# Side-chain changes in a minibinder against a Synergistales DUF2877 protein

The starting design is a 63-residue minibinder that lays a helix and the adjoining strands against a DUF2877 domain-containing protein from Synergistales.

Target: MSFIGRSSDWRMAPLRLVVVERHKSVINLRSRAGRRYSVVTKGEDMGPRSILSKRLPDWNVGEEVMVFAEALPVCYDPEIPKTPPSKRWRPLWFEWLDFLAEPPLDVVGKELAKGDLSSVAGLGPGLTPAGDDLLAGYMAATKLRGETVPAQIFPKMDTTTWLSFDILRDAFAGLVWRRIKDLCDALAGEGVSLLEESLTSCLAMGHTSGRAYLAGMALGFEA

Starting binder: MSVTITIIFSKKGDYYEVEVRLEFGNSTYRYRFSLPANEELDDEVVKEFSDEAVELGQLLLKS

A model of the two together, with the target as the first chain:
């Protein structure tokens, strides 16, 4: 069996899932209720509702599969830590706000200048619009500080994609990807090398997603 | 403070539309899904939607 382990939040019942995307090291799946699940071959790609596997199963996009992962050992806990970032890193996360001043994220920055954080929901192209990535980062930072995310910034489903909505639901619940969790842990400590390594890993997430997420975190740290 | 959860299954010819509605404070959250009409609406399907809706409702209550 190629499956090695699972995230602690993988549903404990057998799941009927549809394969929606397949990449070199990741399969993304969707449940009936619109929740994203994944199978990954790299530990750094673990997130909420993920399986770590030696190799990807031979599943085709559009295929319906039955997955029952409860017997797999837990190898990732997506719950965000409650240890706030060290204030020594404040000059660093102020630099992340500068991402909003330059293309392609300046569209999000201009909308934020109008003063309503919730208005960026769905803003930007693709299945993970940059506005949603920013909101997710804001929610994660709020949770990291031990604060409650106000319900009014949680978007309605019809303002964004199903995938981005589920990512925002995870952030609202305080669930994060391993790359983000590693960064949160590094921000709580004093180690420059560990912080630089984790930050580089986060910036490699997608084309603009990492930068948008970090800008959102900076906003949440300063709230 | 309370959350009201309504789940509506409606047959639309060759598919079911599932509407999940959560009412919290002055806000109403509506989510729509489609299931093939040849899929049976057994206890497992209904439980999956209700569990996910309850989980989201609990998050809203904690917000």
């Amino acid at each position: 069996m190629s499956f090695i382990g699972r995230s602690s939040d993988w549903r404990m019942a057998p799941l009927r899932l549809v394969v929606v995307e397949r990449h070199k090291s990741v399969i993304n799946l969707r449940s009936r209720a619109g929740r994203r699940y994944s199978v990954v071959t790299k530990g750094e790609d673990m997130g909420p509702r993920s399986i770590l596997s030696k190799r990807l199963p031979d599943w085709n996009v559009g295929e319906e599969v039955m997955v029952f992962a409860e017997a797999l050992p837990v190898c990732y806990d997506p719950e965000i830590p409650k240890t706030p970032p060290s204030k020594r890193w404040r000059p660093l996360w102020f630099e992340w706000l500068d991402f909003l001043a330059e293309p392609p994220l300046d569209v999000v920055g201009k909308e934020l200048a109008k003063g309503d954080l919730s208005s960026v929901a769905g803003l930007g192209p693709g299945l993970t619009p940059a506005g949603d990535d920013l909101l997710a980062g804001y929610m994660a930072a709020t949770k990291l500080r031990g604060e409650t995310v106000p319900a009014q910034i949680f978007p309605k489903m019809d303002t964004t994609t199903w995938l981005s909505f589920d990512i925002l639901r995870d952030a609202f619940a305080g669930l994060v990807w391993r790359r983000i969790k590693d960064l949160c842990d590094a921000l709580a400590g004093e180690g420059v090398s560990l912080l630089e390594e984790s930050l580089t890993s986060c910036l490699a997430m997608g084309h603009t997603s990492g930068r948008a997420y970090l800008a959102g975190m900076a906003l949440g740290f300063e709230a | 403070m309370s959350v009201t959860i309504t789940i509506i299954f409606s047959k639309k010819g060759d598919y079911y539309e599932v509407e999940v509605r959560l009412e919290f404070g002055n806000s109403t959250y509506r989510y729509r899904f489609s299931l093939p009409a040849n899929e049976e609406l057994d206890d497992e399907v209904v439980k999956e939607f209700s569990d996910e809706a309850v989980e989201l409702g609990q998050l809203l209550l904690k917000s």

The binder's helix presents E48, D51, E52 and E55 to the target's R11, R32, R35 and R169. Farther along, its L56, L59 and L60 meet a hydrophobic patch of target F154, F172 and A173, while its third strand runs past target A151, M157 and A33.

All structures and outcomes here are computed rather than measured, with each change judged by how a structure prediction model rates the interface. Each candidate is made from, and compared with, the best design so far, called the parent.

## F24->H and L60->V

The binder's F24, on the second strand, rests against target A151, and its helical L60 against target F172. The pair of changes is predicted to reduce affinity. H24 finds no steady partner, and V60 contacts target F154 instead of F172. Valine's shorter reach and poorer fit to a helix may be responsible, though the changes are not separated.

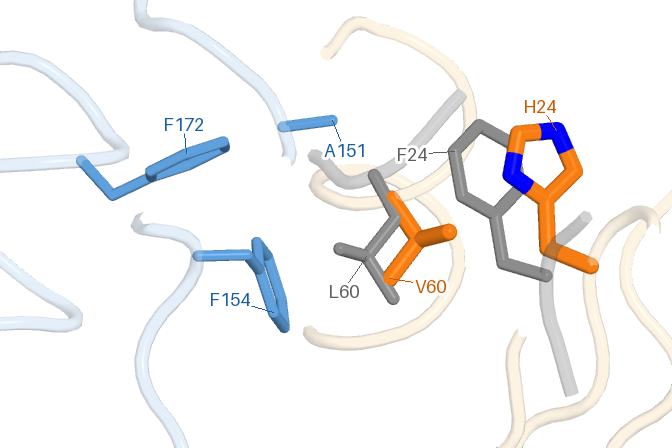
L60->V and F24->H near target A151, F154 and F172, with old side chains gray, new ones orange and target residues blue. Each close-up shows one of several predicted models, with close polar atoms joined by dashes; the text follows the consensus of the predictions, so the two can differ.

## E52->K and E55->D

On the binder's helix, E52 forms salt bridges with target R11, R35 and R169, and E55 shares the last two. With these changes, the binder appears in the model to bind far less tightly. It has no reliable placement. The likeliest cause is the lysine, which brings a positive charge into a cluster of arginines.

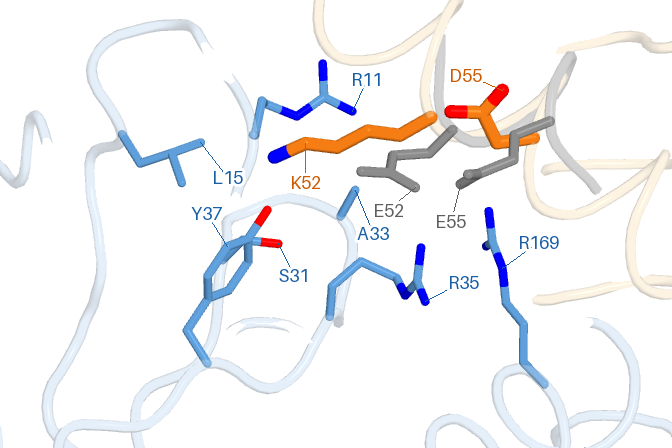
E52->K and E55->D, laid onto the parent's pose, near target R11, R35 and R169.

## L56->Y and L60->G

The binder's L56 lies against target F154 and R169, with L60 one helical turn away on target F172. This candidate is predicted to be a severely compromised binder. The model cannot place it with confidence. Tyrosine may crowd the patch, while glycine removes a hydrophobic side chain and tends to loosen a helix.

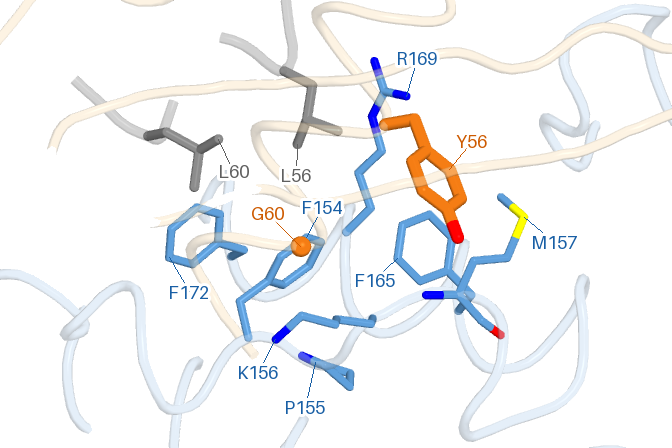
L56->Y and L60->G, laid onto the parent's pose, near target F154, F165, R169 and F172.

## S27->D and K62->A

The binder's S27, on the third strand, has no steady target contact, and its helical K62 only grazes target T148. Carrying both changes, the binder forms a stronger predicted interaction than the parent. D27 lies against target K156 and forms a salt bridge with it, while A62 remains peripheral. The added contact is a plausible source of the gain, although binder E48 also picks up a hydrogen bond to the backbone of target R32. This candidate becomes the parent.

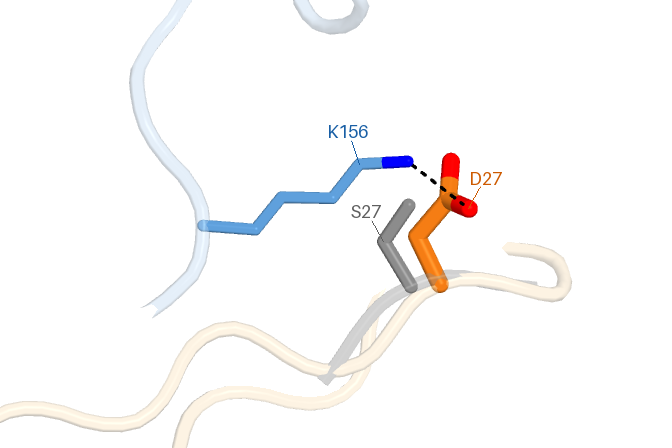
S27->D beside target K156.

## F24->Y and E39->Q

The binder's F24 touches target A151, and its loop residue E39 pairs with target R32. This candidate's affinity is estimated to be close to the parent's. Y24 has no steady contact and Q39 only brushes the arginine, so neither original interaction seems essential. That makes L60->V the likelier liability in the first candidate. The parent stays.

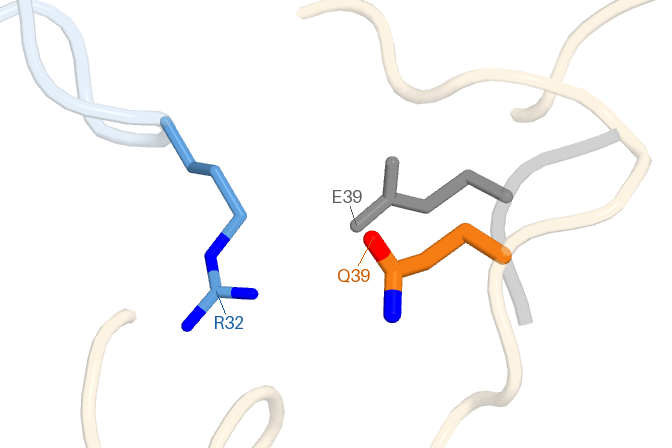
E39->Q beside target R32.

## Y31->T, F49->L and E55->I

The binder's strand residue Y31 hydrogen-bonds to the backbone of target P155 and touches F165. On its helix, F49 covers target R32 and A33, and E55 pairs with target R11, R35 and R169. The prediction is a binder likely on par with the parent.

T31 and L49 preserve the nonpolar contacts, but I55 gives up the salt bridges. Binder T28 gains a backbone hydrogen bond with target M157, which may offset some losses. The charge at binder position 55 looks dispensable, and the parent is retained.

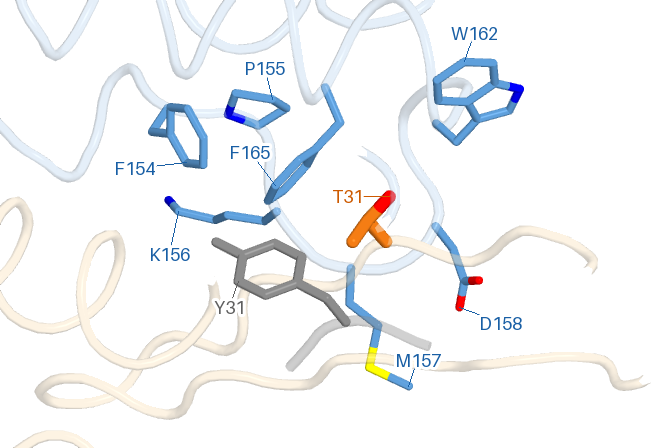
Y31->T near target P155, M157 and F165.

## F33->G and L35->V

On the binder's third strand, F33 sits against target A33 and G34, and L35 against target R32. Together the changes are predicted to enhance affinity. Both smaller residues hardly touch the target, but binder S34, between them, gains a backbone-to-backbone hydrogen bond with target R32. Removing bulk probably lets the two main chains approach. Both changes are carried forward.

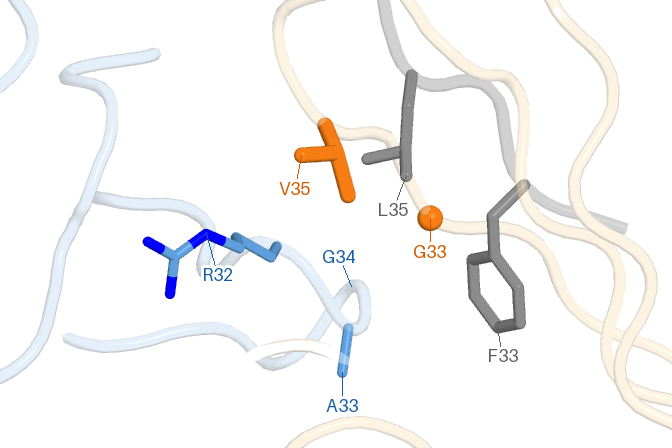
F33->G and L35->V beside target R32, A33 and G34.

## R30->L, E55->A and L56->K

The binder's strand residue R30 touches target M157 and pairs with D158. Its E55 pairs with target R35 and R169, and its L56 nestles against target F154, F165 and R169. With all three changed, modelled binding is much weaker. No dependable pose emerges. Since position 55 has already tolerated losing its charge, suspicion falls on the lost R30 salt bridge and on K56, a positive charge among aromatic rings and next to an arginine.

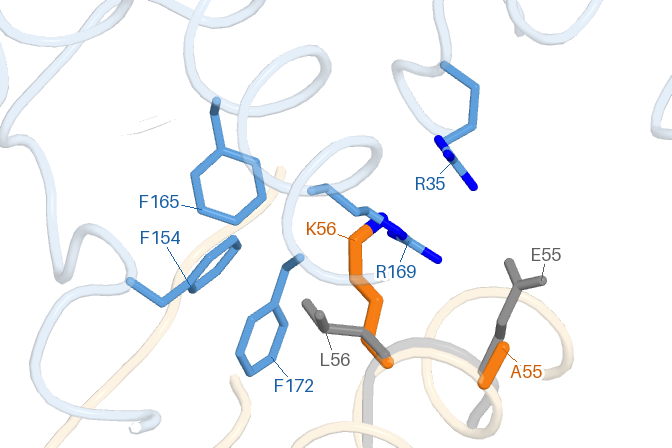
L56->K and E55->A, laid onto the parent's pose, near target R35, F154, F165 and R169.

## R30->A, R32->L and F49->N

The binder's strand arginines, R30 and R32, both pair with target D158, while its F49 covers the target's R32 and A33. This candidate behaves in the prediction as a badly compromised binder.

Both salt bridges to target D158 disappear. N49 hydrogen-bonds to the backbone of target R32, but binder S34 loses its own bond there. Leaving the aspartate unpaired and making position 49 polar could each contribute.

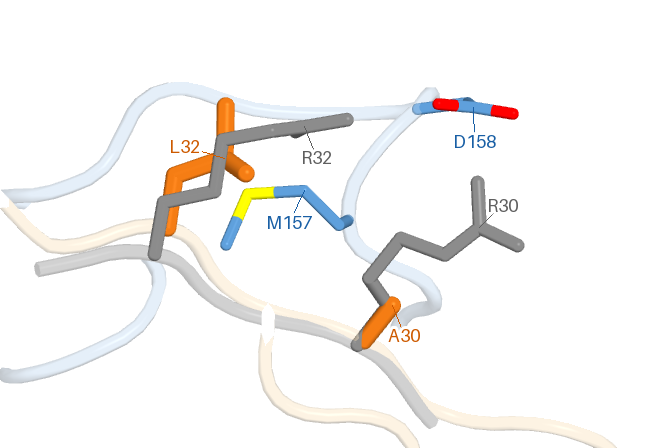
R30->A and R32->L beside target M157 and D158.

## D27->N, D51->N and E55->K

The binder's D27 rests on target K156, no longer as a salt bridge in this parent. Its helical D51 skims target R11, and E55 pairs with target R35 and R169. Carrying these changes, the binder forms a predicted interaction that matches the parent's.

N27 keeps the lysine contact, N51 has no steady partner, and K55 just grazes target R169. None of these three acids seems required, which points to E52->K as the main problem in the second candidate. The parent is unchanged.

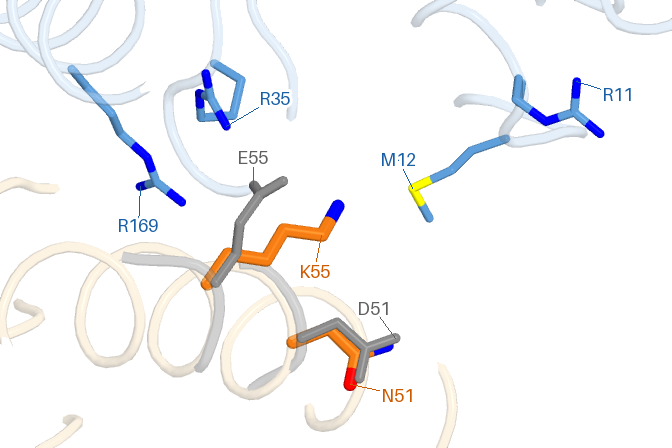
E55->K and D51->N near target R11, R35 and R169.

## G33->W, E52->Q and L59->F

The binder's G33 is only lightly in touch with target R32 and A33. Its E52 pairs with target R35 and R169, and its helical L59 sits on target F172 and A173. The candidate's affinity is estimated to be far lower than the parent's. Its position on the target is uncertain. Glutamine cannot form the salt bridges, tryptophan may obstruct the close approach of the strand, and phenylalanine may fit the patch poorly.

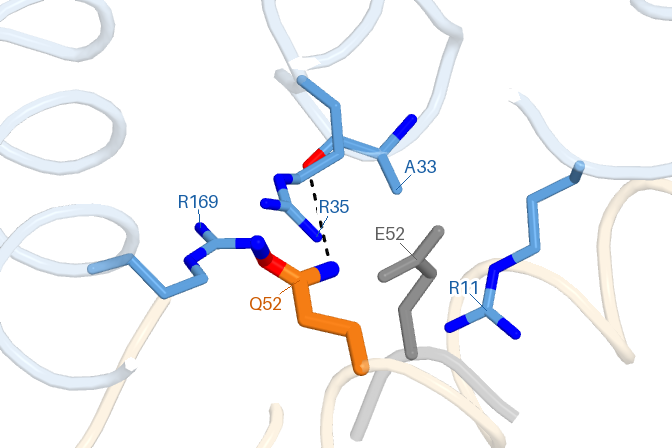
E52->Q among target R11, A33, R35 and R169.

## D27->R and L59->F

The binder's D27 contacts target K156, and its L59 contacts target F172 and A173. The prediction is a binder likely much looser than the parent.

R27 hydrogen-bonds to the backbone of target Q152 and F154, and F59 keeps the leucine's partners, but binder L56 loses target F154. The contacts alone do not explain so large a drop. A positive charge beside the target's lysine, or extra bulk at position 59, may be to blame.

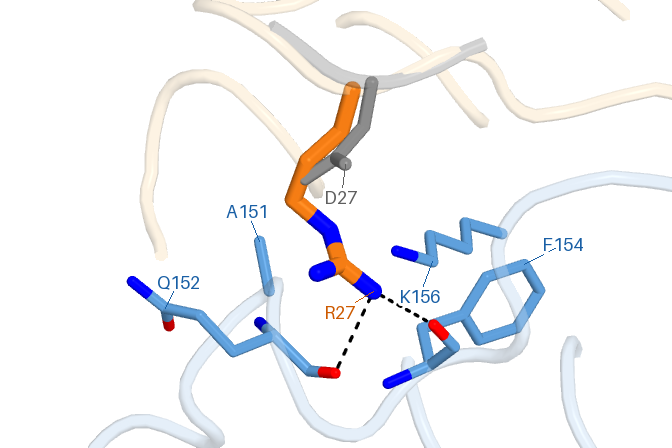
D27->R near target Q152, F154 and K156.

## Y29->I and E48->K

The binder's strand residue Y29 hydrogen-bonds to the backbone of target A151 and lies against F154 and K156. Its helical E48 pairs with target R32. These changes are predicted to reduce affinity sharply. The binder adopts a different pose, with neither new residue in steady contact. Isoleucine lacks the tyrosine's ring and hydroxyl, and lysine would repel the arginine, so two anchors probably fail together.

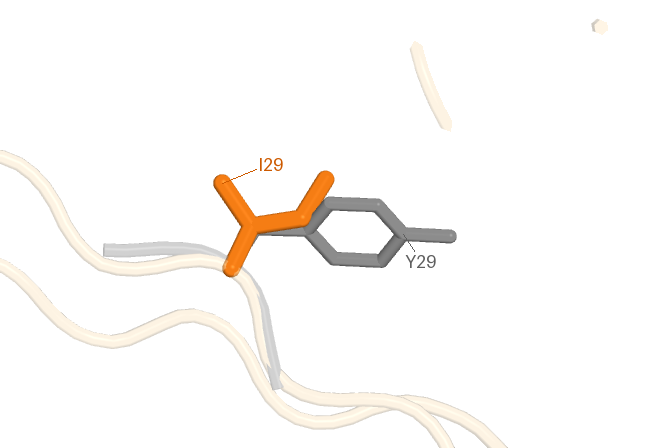
Y29->I, with the parent laid onto the candidate's pose and no target residue close enough to draw.

## S34->A, L59->M and S63->L

The binder's S34 bonds through its backbone to target R32. Its L59 touches target F172 and A173, and its terminal S63 touches target A151 and F172. With these changes, the binder appears in the model to bind far less tightly.

All three positions keep their partners, yet binder F24 and Y29 lose their contacts with target A151, and binder V45 leaves target R32. The larger L63 may nudge the strands away, though this is not isolated from M59 or A34.

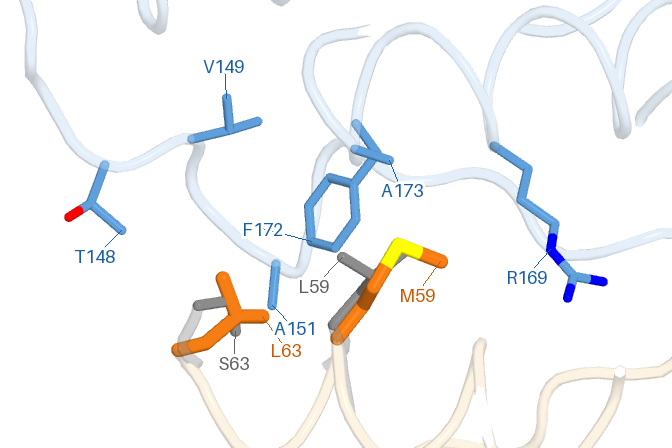
S63->L and L59->M near target A151, F172 and A173.

## Y15->R, N38->S and S50->V

The binder's Y15 is on the second strand, N38 in a loop and S50 on the helix, and none has a steady target contact. This candidate is predicted to be an improved binder. The new residues make no steady contacts either, so direct interactions do not explain the gain. Binder E39 is no longer close to the like-charged target E64, perhaps through a small adjustment of the loop. These changes are kept.

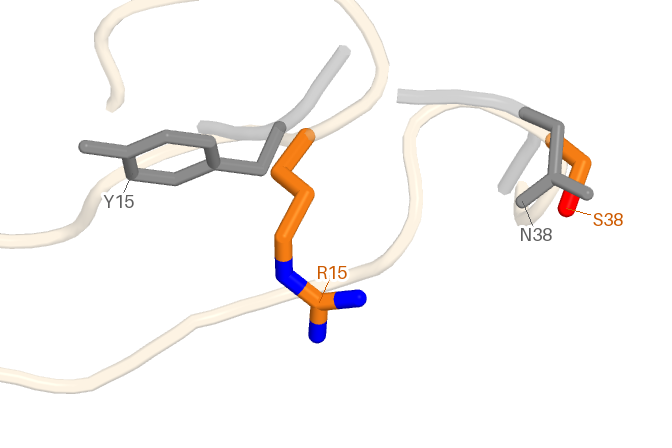
Y15->R and N38->S, with no target residue close enough to draw.

## What the target wants from a binder

The best design combines Y15->R, S27->D, F33->G, L35->V, N38->S, S50->V and K62->A. Its interface is confidently modelled, and it is predicted to bind far better than the starting design.

Final binder: MSVTITIIFSKKGDRYEVEVRLEFGNDTYRYRGSVPASEELDDEVVKEFVDEAVELGQLLLAS

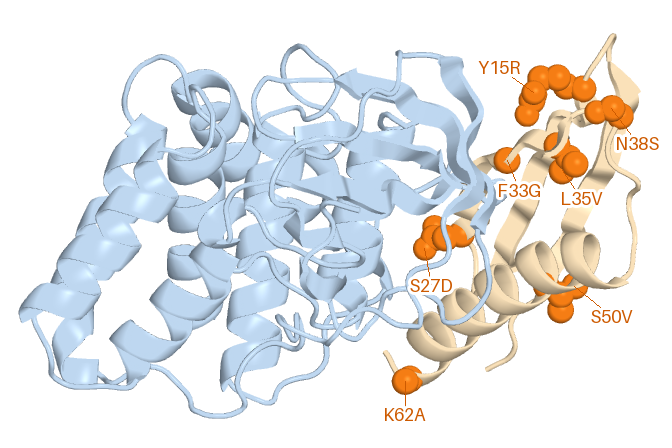
The final complex, with the target pale blue, the binder pale orange and side chains that differ from the start as orange spheres.

Because every candidate combines changes, preferences at single positions remain inferences. On the binder's helix, the predictions favor glutamate at 52, facing target R11, R35 and R169, and at 48, facing target R32. They favor a hydrophobic residue at 49 and leucines at 56, 59 and 60, over the target's F154, F165, F172 and A173. The acids at binder positions 39, 51 and 55 appear optional.

Along the binder's third strand, the predictions favor aspartate or asparagine at 27 beside target K156, tyrosine at 29 to reach the backbone of target A151, and arginines at 30 and 32 near target D158. Small residues at binder positions 33 and 35 seem to let the backbone at 34 bond to target R32.

The predictions argue against positive charge at binder positions 27, 48, 52 and 56, against making the helix's hydrophobic face polar or trimming its leucines, and against extra bulk at 56, 59 or 63.